# Designing a nanobody against a Chloroflexota transporter-associated domain-containing protein

The target is a transporter-associated domain-containing protein from unclassified Chloroflexota, possibly just one domain of it.

Target sequence: MQFDGQLRIEEVNEKLGIHLTESGDYETIAGFILYALHHIPKEGEQFRTDNVRITVTRMEGPKIEKVLITRL

Starting nanobody, numbered sequentially: EVQLVESGGGLVQPGGSLRLSCAASGRLSDKYFYAWFRQAPGQEREFVAGINGALNATLYADSVRGRFTNSRDNSKNTLYLQMNSLRAEDTAVYYCAAADLSSKDNSLDPDSYEYWGQGTLVTVSS

Predicted starting complex, target first:
């Protein structure tokens, strides 16, 4: 399922029925990804956490615009 | 402070497998980003794989995705890099490194890492 990078983590969790870690260090899925990777990703970059694979599908400069979350 | 000691390097044929270990002093902490880097002769250190200690998130360089698996075992205070389908271009000294997650540095940049192991040599040759 693809999401806008500005969508809140709680809403992503609710829509997919998953449990990405919620934290005061980020509020959105874009913020989660930047915290998880600790670098600005390239388009197409992916990583795995909490039985999901997250792929950054669109960047606009340093901004994460669209992401794909695949349950594993 | 974190002290890191790598082991498991050696000589292996193309297509073979090795598992590297990185023993950490004290307990593995959720305050660090842990990474494996490698350096071939005449090259700069290159990011291989990482794990975000706070989120247990794992990531890989494109050149090793699908062949290498990064993991940790908190009961043994040890990080592992399982390397399968090894190729000649994987020949390098492999390093384990840690950086504080509170830093806003770049996890792909070796200069962002505070703690380093001594390295373990992996040679892939027929």
């Amino acid at each position: 399922m693809q999401f806008d990078g500005q969508l809140r983590i709680e809403e992503v969790n609710e829509k997919l029925g998953i449990h990405l870690t919620e934290s005061g260090d980020y509020e959105t899925i874009a913020g989660f990804i930047l915290y998880a990777l600790h670098h600005i990703p390239k388009e197409g970059e992916q990583f795995r956490t909490d039985n999901v694979r997250i792929t950054v599908t669109r960047m606009e400069g340093p901004k994460i615009e669209k992401v794909l979350i695949t349950r594993l | 402070e974190v002290q890191l000691v790598e082991s498991g390097g050696g000589l292996v044929q193309p297509g073979g497998s090795l598992r590297l270990s990185c023993a950490a002093s004290g307990r593995l902490s959720d305050k660090y980003f842990y990474a494996w880097f490698r350096q071939a002769p005449g090259q700069e250190r290159e990011f291989v794989a990482g794990i975000n200690g706070a989120l247990n998130a794992t990531l890989y360089a494109d050149s090793v995705r699908g062949r290498f698996t990064n993991s940790r075992d908190n009961s043994k205070n040890t990080l592992y890099l399982q390397m399968n389908s090894l190729r000649a271009e994987d020949t390098a000294v492999y390093y384990c490194a840690a950086a504080d997650l509170s830093s806003k540095d770049n996890s792909l940049d070796p200069d962002s890492y505070e703690y380093w192991g001594q390295g373990t040599l992996v040679t892939v040759s027929s």

Every structure and binding outcome here is computed, and none is measured.

## Phe33 to Met, Leu55 to Lys

These mutations are predicted to be strongly unfavorable against the starting design, our first reference. The variant cannot be placed reliably on the target. Binder Phe33, in CDR1, only grazes the surface, but Leu55, in CDR2, nestles among target Thr21, Phe32, Tyr35 and Ala36. A charge in that largely nonpolar patch is the likelier problem.

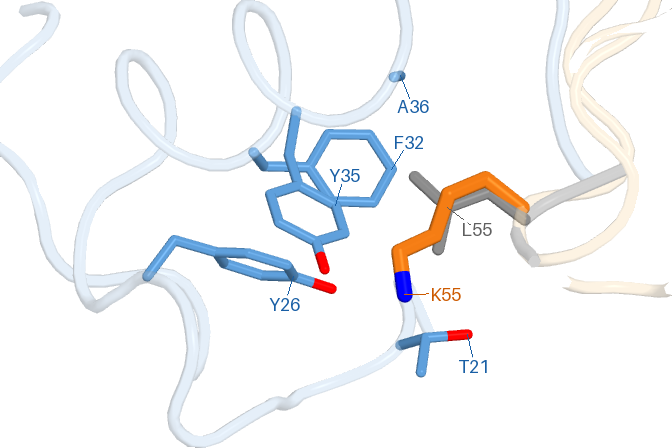
Leu55 to Lys near target Thr21, Phe32, Tyr35 and Ala36, with the old side chain gray, the new one orange and target residues blue. Each close-up shows one of several predicted models, with close polar atoms joined by dashes; some don't hold up in repeat predictions, and the text doesn't count them.

## Asp30 to Ser, Lys104 to Leu

With these mutations, the binder is predicted to hold the target more firmly, and the variant becomes the reference. Binder position 30 makes no lasting contact either way. In CDR3, Lys104 makes none either, whereas Leu104 rests against target His38. Covering that ring with a hydrophobic side chain plausibly helps, though neither mutation is tested alone.

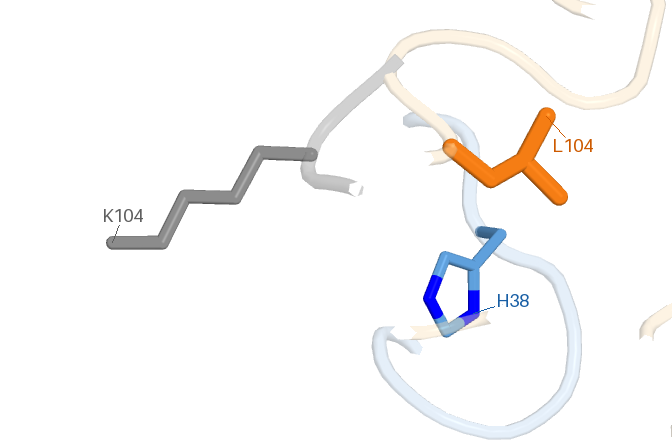
Lys104 to Leu beside target His38, with the old binder superposed on the new pose.

## Asn56 to Phe, Leu59 to Tyr, Ser107 to Arg

The predicted effect on binding is strongly negative, and no dependable complex emerges. Binder Asn56 is peripheral and Leu59 leans on target Leu37. Ser107 is far more involved, hydrogen bonding to target His39 and the backbone of Leu37 and His38. Arginine may be too long for so close a fit.

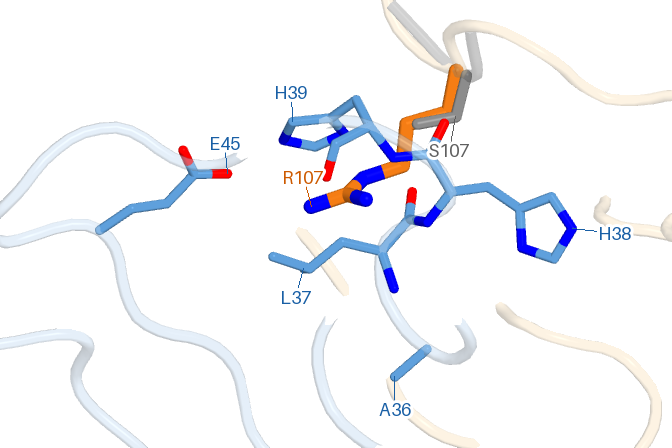
Ser107 to Arg near target Leu37, His38, His39 and Glu45, superposed on the earlier pose.

## Ala54 to Lys, Thr58 to Ile, Asp105 to Lys

Predicted binding improves on the reference, and all three mutations carry forward. Binder Ala54 only brushes target Tyr35. Lys54 lies along that ring, forms a salt bridge with target Asp25 and hydrogen bonds to Ser23, using both its aliphatic stem and its charged tip. Binder position 58 keeps its backbone pairing with target Arg48, and 105 stays marginal, so Lys54 is the most plausible contributor.

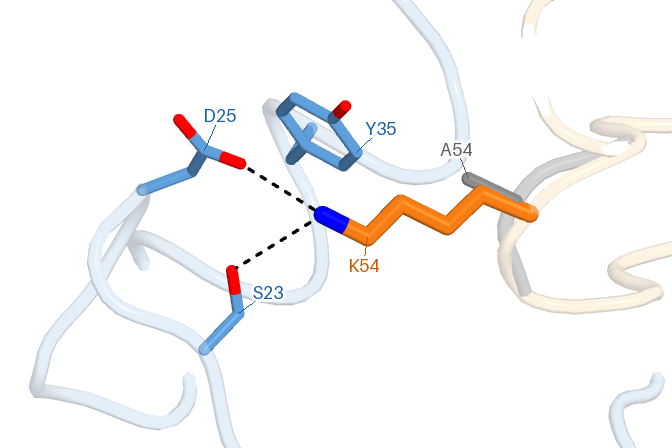
Ala54 to Lys with target Ser23, Asp25 and Tyr35.

## Leu104 to Val, Lys105 to Asp, Asn106 to Leu

This set is predicted to be highly unfavorable, and the reference stands. Binder Val104 still meets target His38, position 105 still skims it, and Leu106 loses only a faint contact with target His39. Such small differences do not explain the drop.

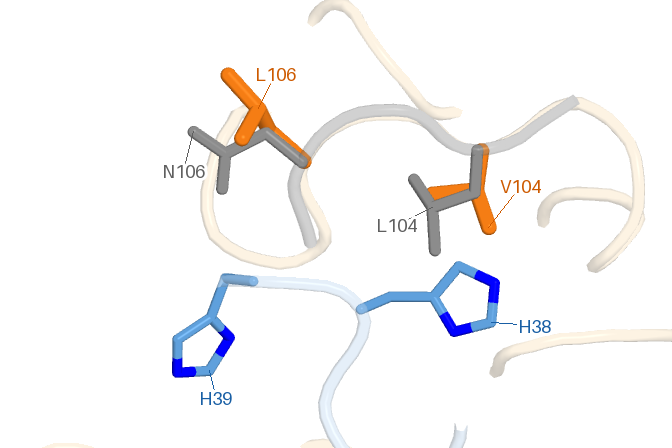
Leu104 to Val and Asn106 to Leu near target His38 and His39.

## Phe33 to Ile, Leu59 to Tyr

With this pair, the binder is expected to hold the target less firmly, so neither is kept. Yet contacts grow: binder Ile33 settles against target His38, while Tyr59 retains target Leu37, hydrogen bonds to its backbone and reaches His39 and Phe47. The contacts leave the loss unexplained.

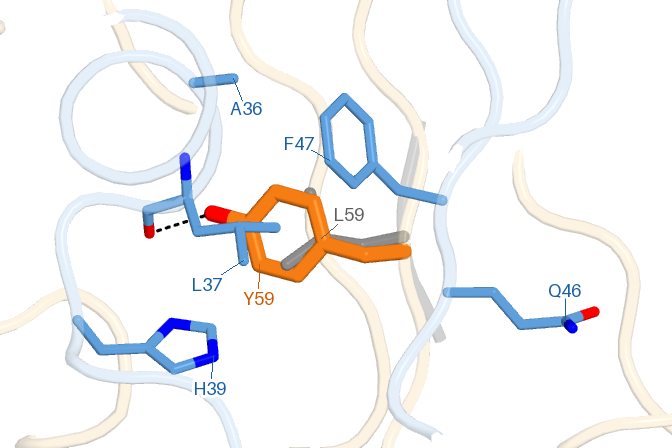
Leu59 to Tyr among target Leu37, His39 and Phe47.

## Leu55 to Ala, Leu104 to Val, Ser107 to Tyr

The computed effect on binding is sharply negative, with no trustworthy binding mode. In the binder, Ala55 would leave the patch around target Phe32 underfilled, Val104 offers His38 less surface, and Tyr107 puts a ring where a small hydroxyl fits. Any of these could contribute.

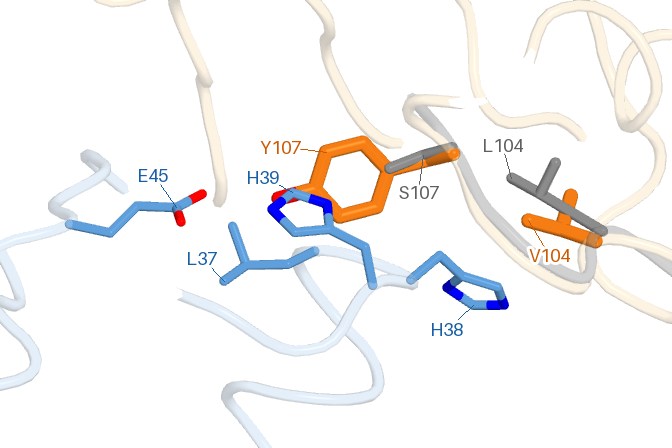
Ser107 to Tyr and Leu104 to Val near target Leu37, His38 and His39, superposed on the earlier pose.

## Asn56 to Thr, Leu108 to Pro

Predicted binding falls far below the reference, and the model finds no convincing complex. Binder Asn56 only skirts target Arg48, Thr49 and Asp50, while Leu108 lies against target His39. Proline could weaken that contact and constrain the backbone beside binder Ser107.

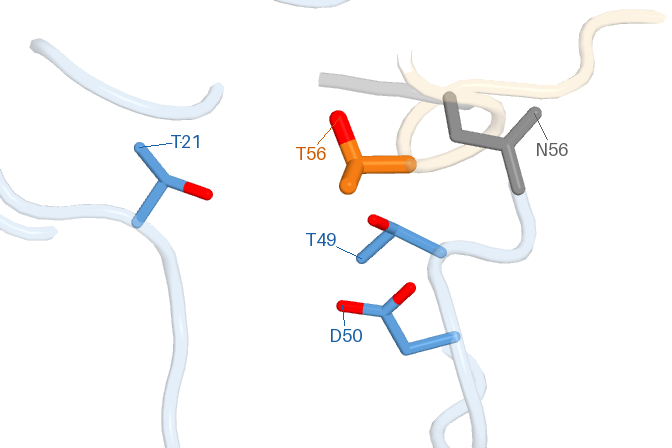
Asn56 to Thr near target Thr21, Thr49 and Asp50, superposed on the earlier pose.

## Leu59 to Phe, Leu101 to Phe, Ser107 to Asp

Together these are predicted to be very unfavorable, and are dropped. Binder Phe59 extends to target His39 and Phe47, and Lys54 gains a hydrogen bond to Tyr35. However, Phe101 moves to Tyr35, giving up the backbone hydrogen bond and packing that Leu101 has with target His38. Asp107 loses the bond to the target Leu37 backbone, perhaps because a carboxylate cannot donate as serine does. These CDR3 losses may outweigh the gains.

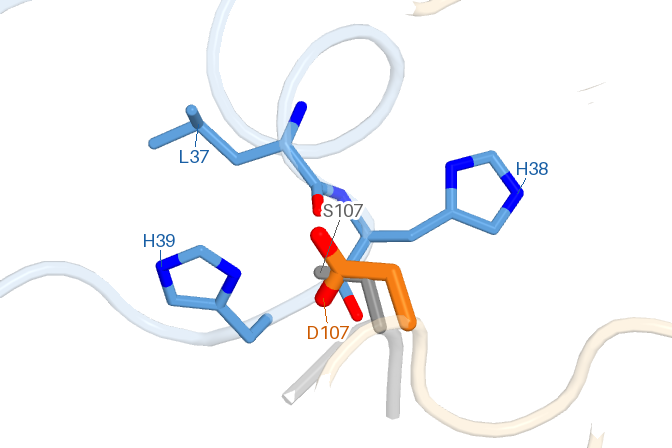
Ser107 to Asp with target Leu37, His38 and His39.

## Leu55 to Phe, Asn56 to Asp

With these mutations, the modelled binder holds the target less firmly, and the reference is retained. Binder Phe55 keeps the leucine's contacts and adds target Tyr26, while Asp56 loses a slight contact with target Asp50. Repulsion between the acids or an awkward fit of the ring is possible, but the contacts settle neither.

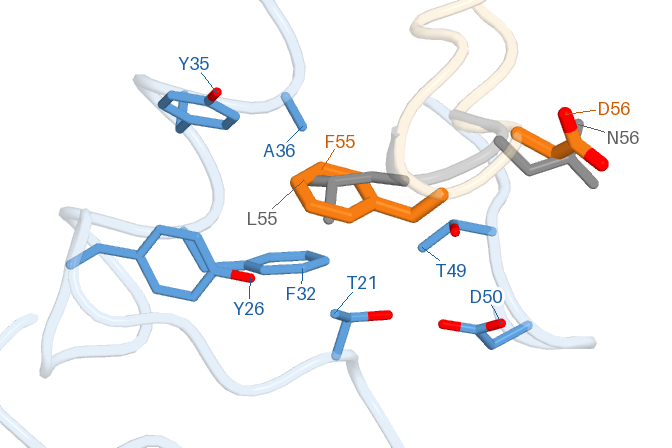
Leu55 to Phe and Asn56 to Asp near target Tyr26, Phe32, Tyr35 and Asp50.

## Gly53 to Ala, Asp100 to Ser, Asp109 to Asn

The predicted effect on binding is positive, making this the new reference. None of these binder positions touches the target consistently, before or after, so contacts offer no explanation. Alanine might stiffen CDR2, and removing acidic groups might ease repulsion from an acid-rich target.

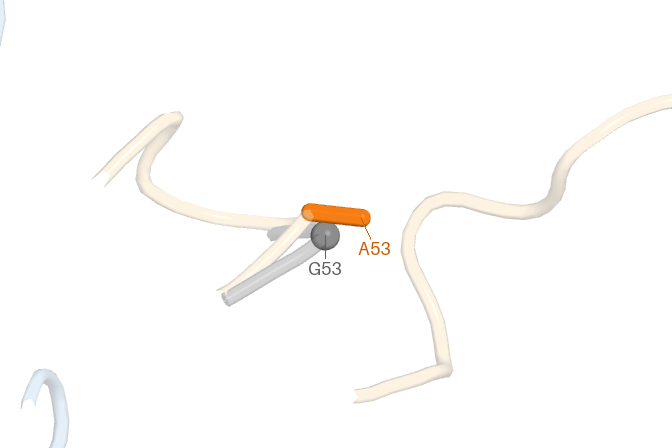
Gly53 to Ala, with no target residue close enough to draw.

## Phe33 to Gln, Asn106 to Ser, Leu108 to Val

Predicted binding is much weaker than for the reference, which stays. Binder Gln33 drifts out of contact, Ser106 remains marginal, and the shorter Val108 hardly reaches target His39. Binder Leu101 and Ser107 also stop packing against His38, suggesting that CDR3 loosens. A new hydrogen bond from binder Arg65 to the target Gln46 backbone evidently does not compensate.

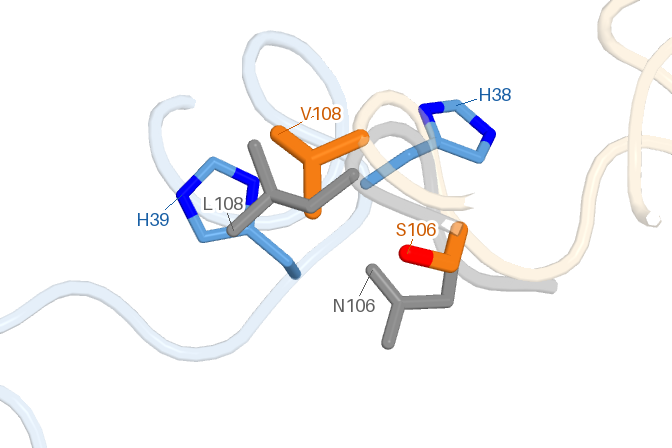
Asn106 to Ser and Leu108 to Val near target His38 and His39.

## Asn52 to Trp, Ile58 to Phe

This pair is predicted to be strongly unfavorable, leaving the binder's placement uncertain. Binder Asn52 hydrogen bonds to the backbone of target Tyr35 and Ala36, a snug arrangement that tryptophan is unlikely to reproduce. Position 58 binds target Arg48 through its backbone, making it the lesser suspect.

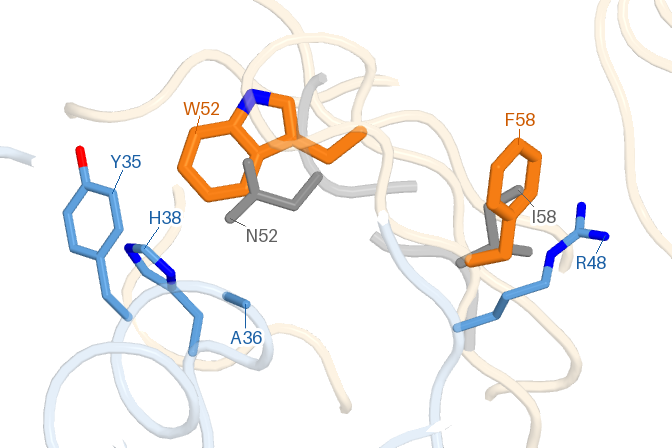
Asn52 to Trp and Ile58 to Phe near target Tyr35, Ala36, His38 and Arg48.

## Leu55 to Arg, Leu104 to Gln

With these mutations, the binder is predicted to hold the target far less firmly, and no reliable complex forms. Both swap a binder leucine for something polar, one against target Phe32 and Tyr35, the other against His38. Arg55 echoes Lys55, again suggesting that this patch disfavors charge.

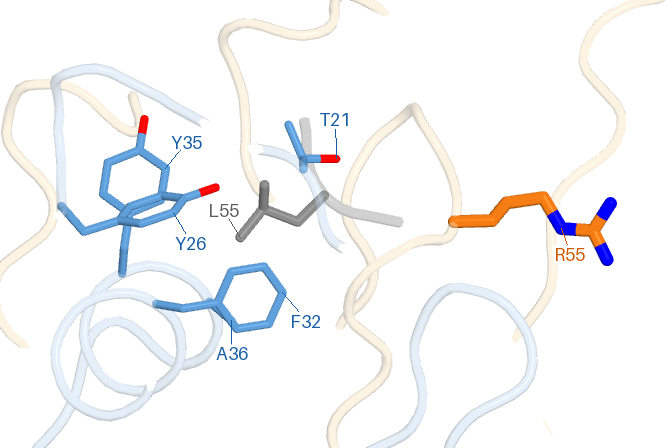
Leu55 to Arg near target Phe32, Tyr35 and Ala36, superposed on the earlier pose.

## Asn56 to Gln, Ala57 to Tyr, Ser107 to Thr

The expected effect on binding is strongly negative, with the docking unresolved. Binder Asn56 is peripheral, but Ala57 sits against target Phe47, where tyrosine may not fit. Thr107 keeps a hydroxyl, though its methyl could crowd target His38. Their shares cannot be separated.

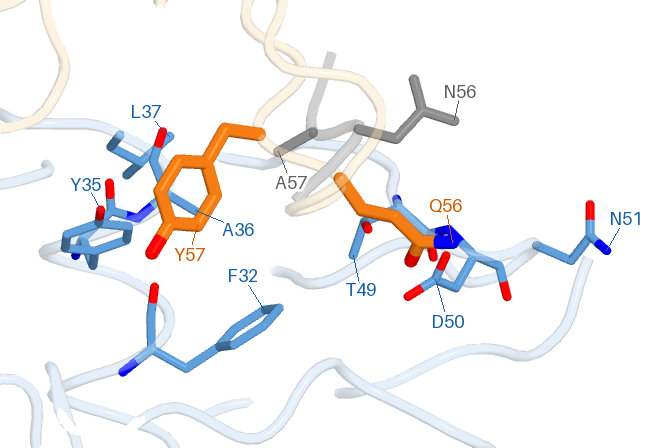
Ala57 to Tyr and Asn56 to Gln near target Ala36, Leu37, Thr49 and Asp50, superposed on the earlier pose.

## Phe33 to Met, Asn52 to Asp, Ser107 to Leu

Predicted binding is far weaker than for the reference, again without a credible complex. Binder Phe33 makes only glancing contact, but Asp52 lacks the amide donor that Asn52 can offer the target helix, and Leu107 lacks serine's hydroxyl. Polar anchors in both loops are probably lost together.

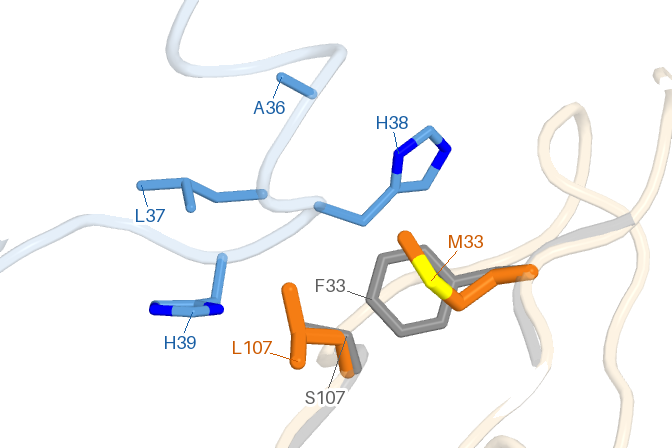
Ser107 to Leu and Phe33 to Met near target Ala36, Leu37, His38 and His39, superposed on the earlier pose.

## What the predictions favor

The best design carries Ser30, Ala53, Lys54, Ile58, Ser100, Leu104, Lys105 and Asn109. Its predicted binding is far better than that of the start, and its interface is modelled with confidence.

Final sequence: EVQLVESGGGLVQPGGSLRLSCAASGRLSSKYFYAWFRQAPGQEREFVAGINAKLNAILYADSVRGRFTNSRDNSKNTLYLQMNSLRAEDTAVYYCAAASLSSLKNSLNPDSYEYWGQGTLVTVSS

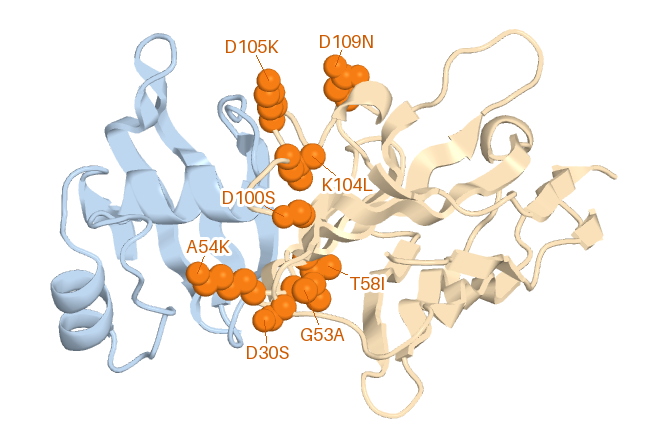
The final complex, with the target pale blue, the binder pale orange and side chains that differ from the start as orange spheres.

In CDR2, the predictions favor leucine at binder position 55 against target Phe32, Tyr35 and Ala36, a compact hydrogen bond donor at 52, and lysine at 54 reaching target Asp25. Binder Ala57 and Leu59 cover target Phe47 and Leu37, while the backbone of 58 pairs with Arg48.

In CDR3, they favor a small serine at binder position 107, bonded to the target's Leu37 to His39 stretch, with leucines at 101 and 104 against His38 and at 108 against His39.

They argue against charge at binder position 55, bulk at 52, 57 or 107, and shortening the contacting leucines. Aromatics at 55 or 59 add contacts, yet appear only in variants predicted to bind less well. Because every mutation comes with others, these preferences remain inferences.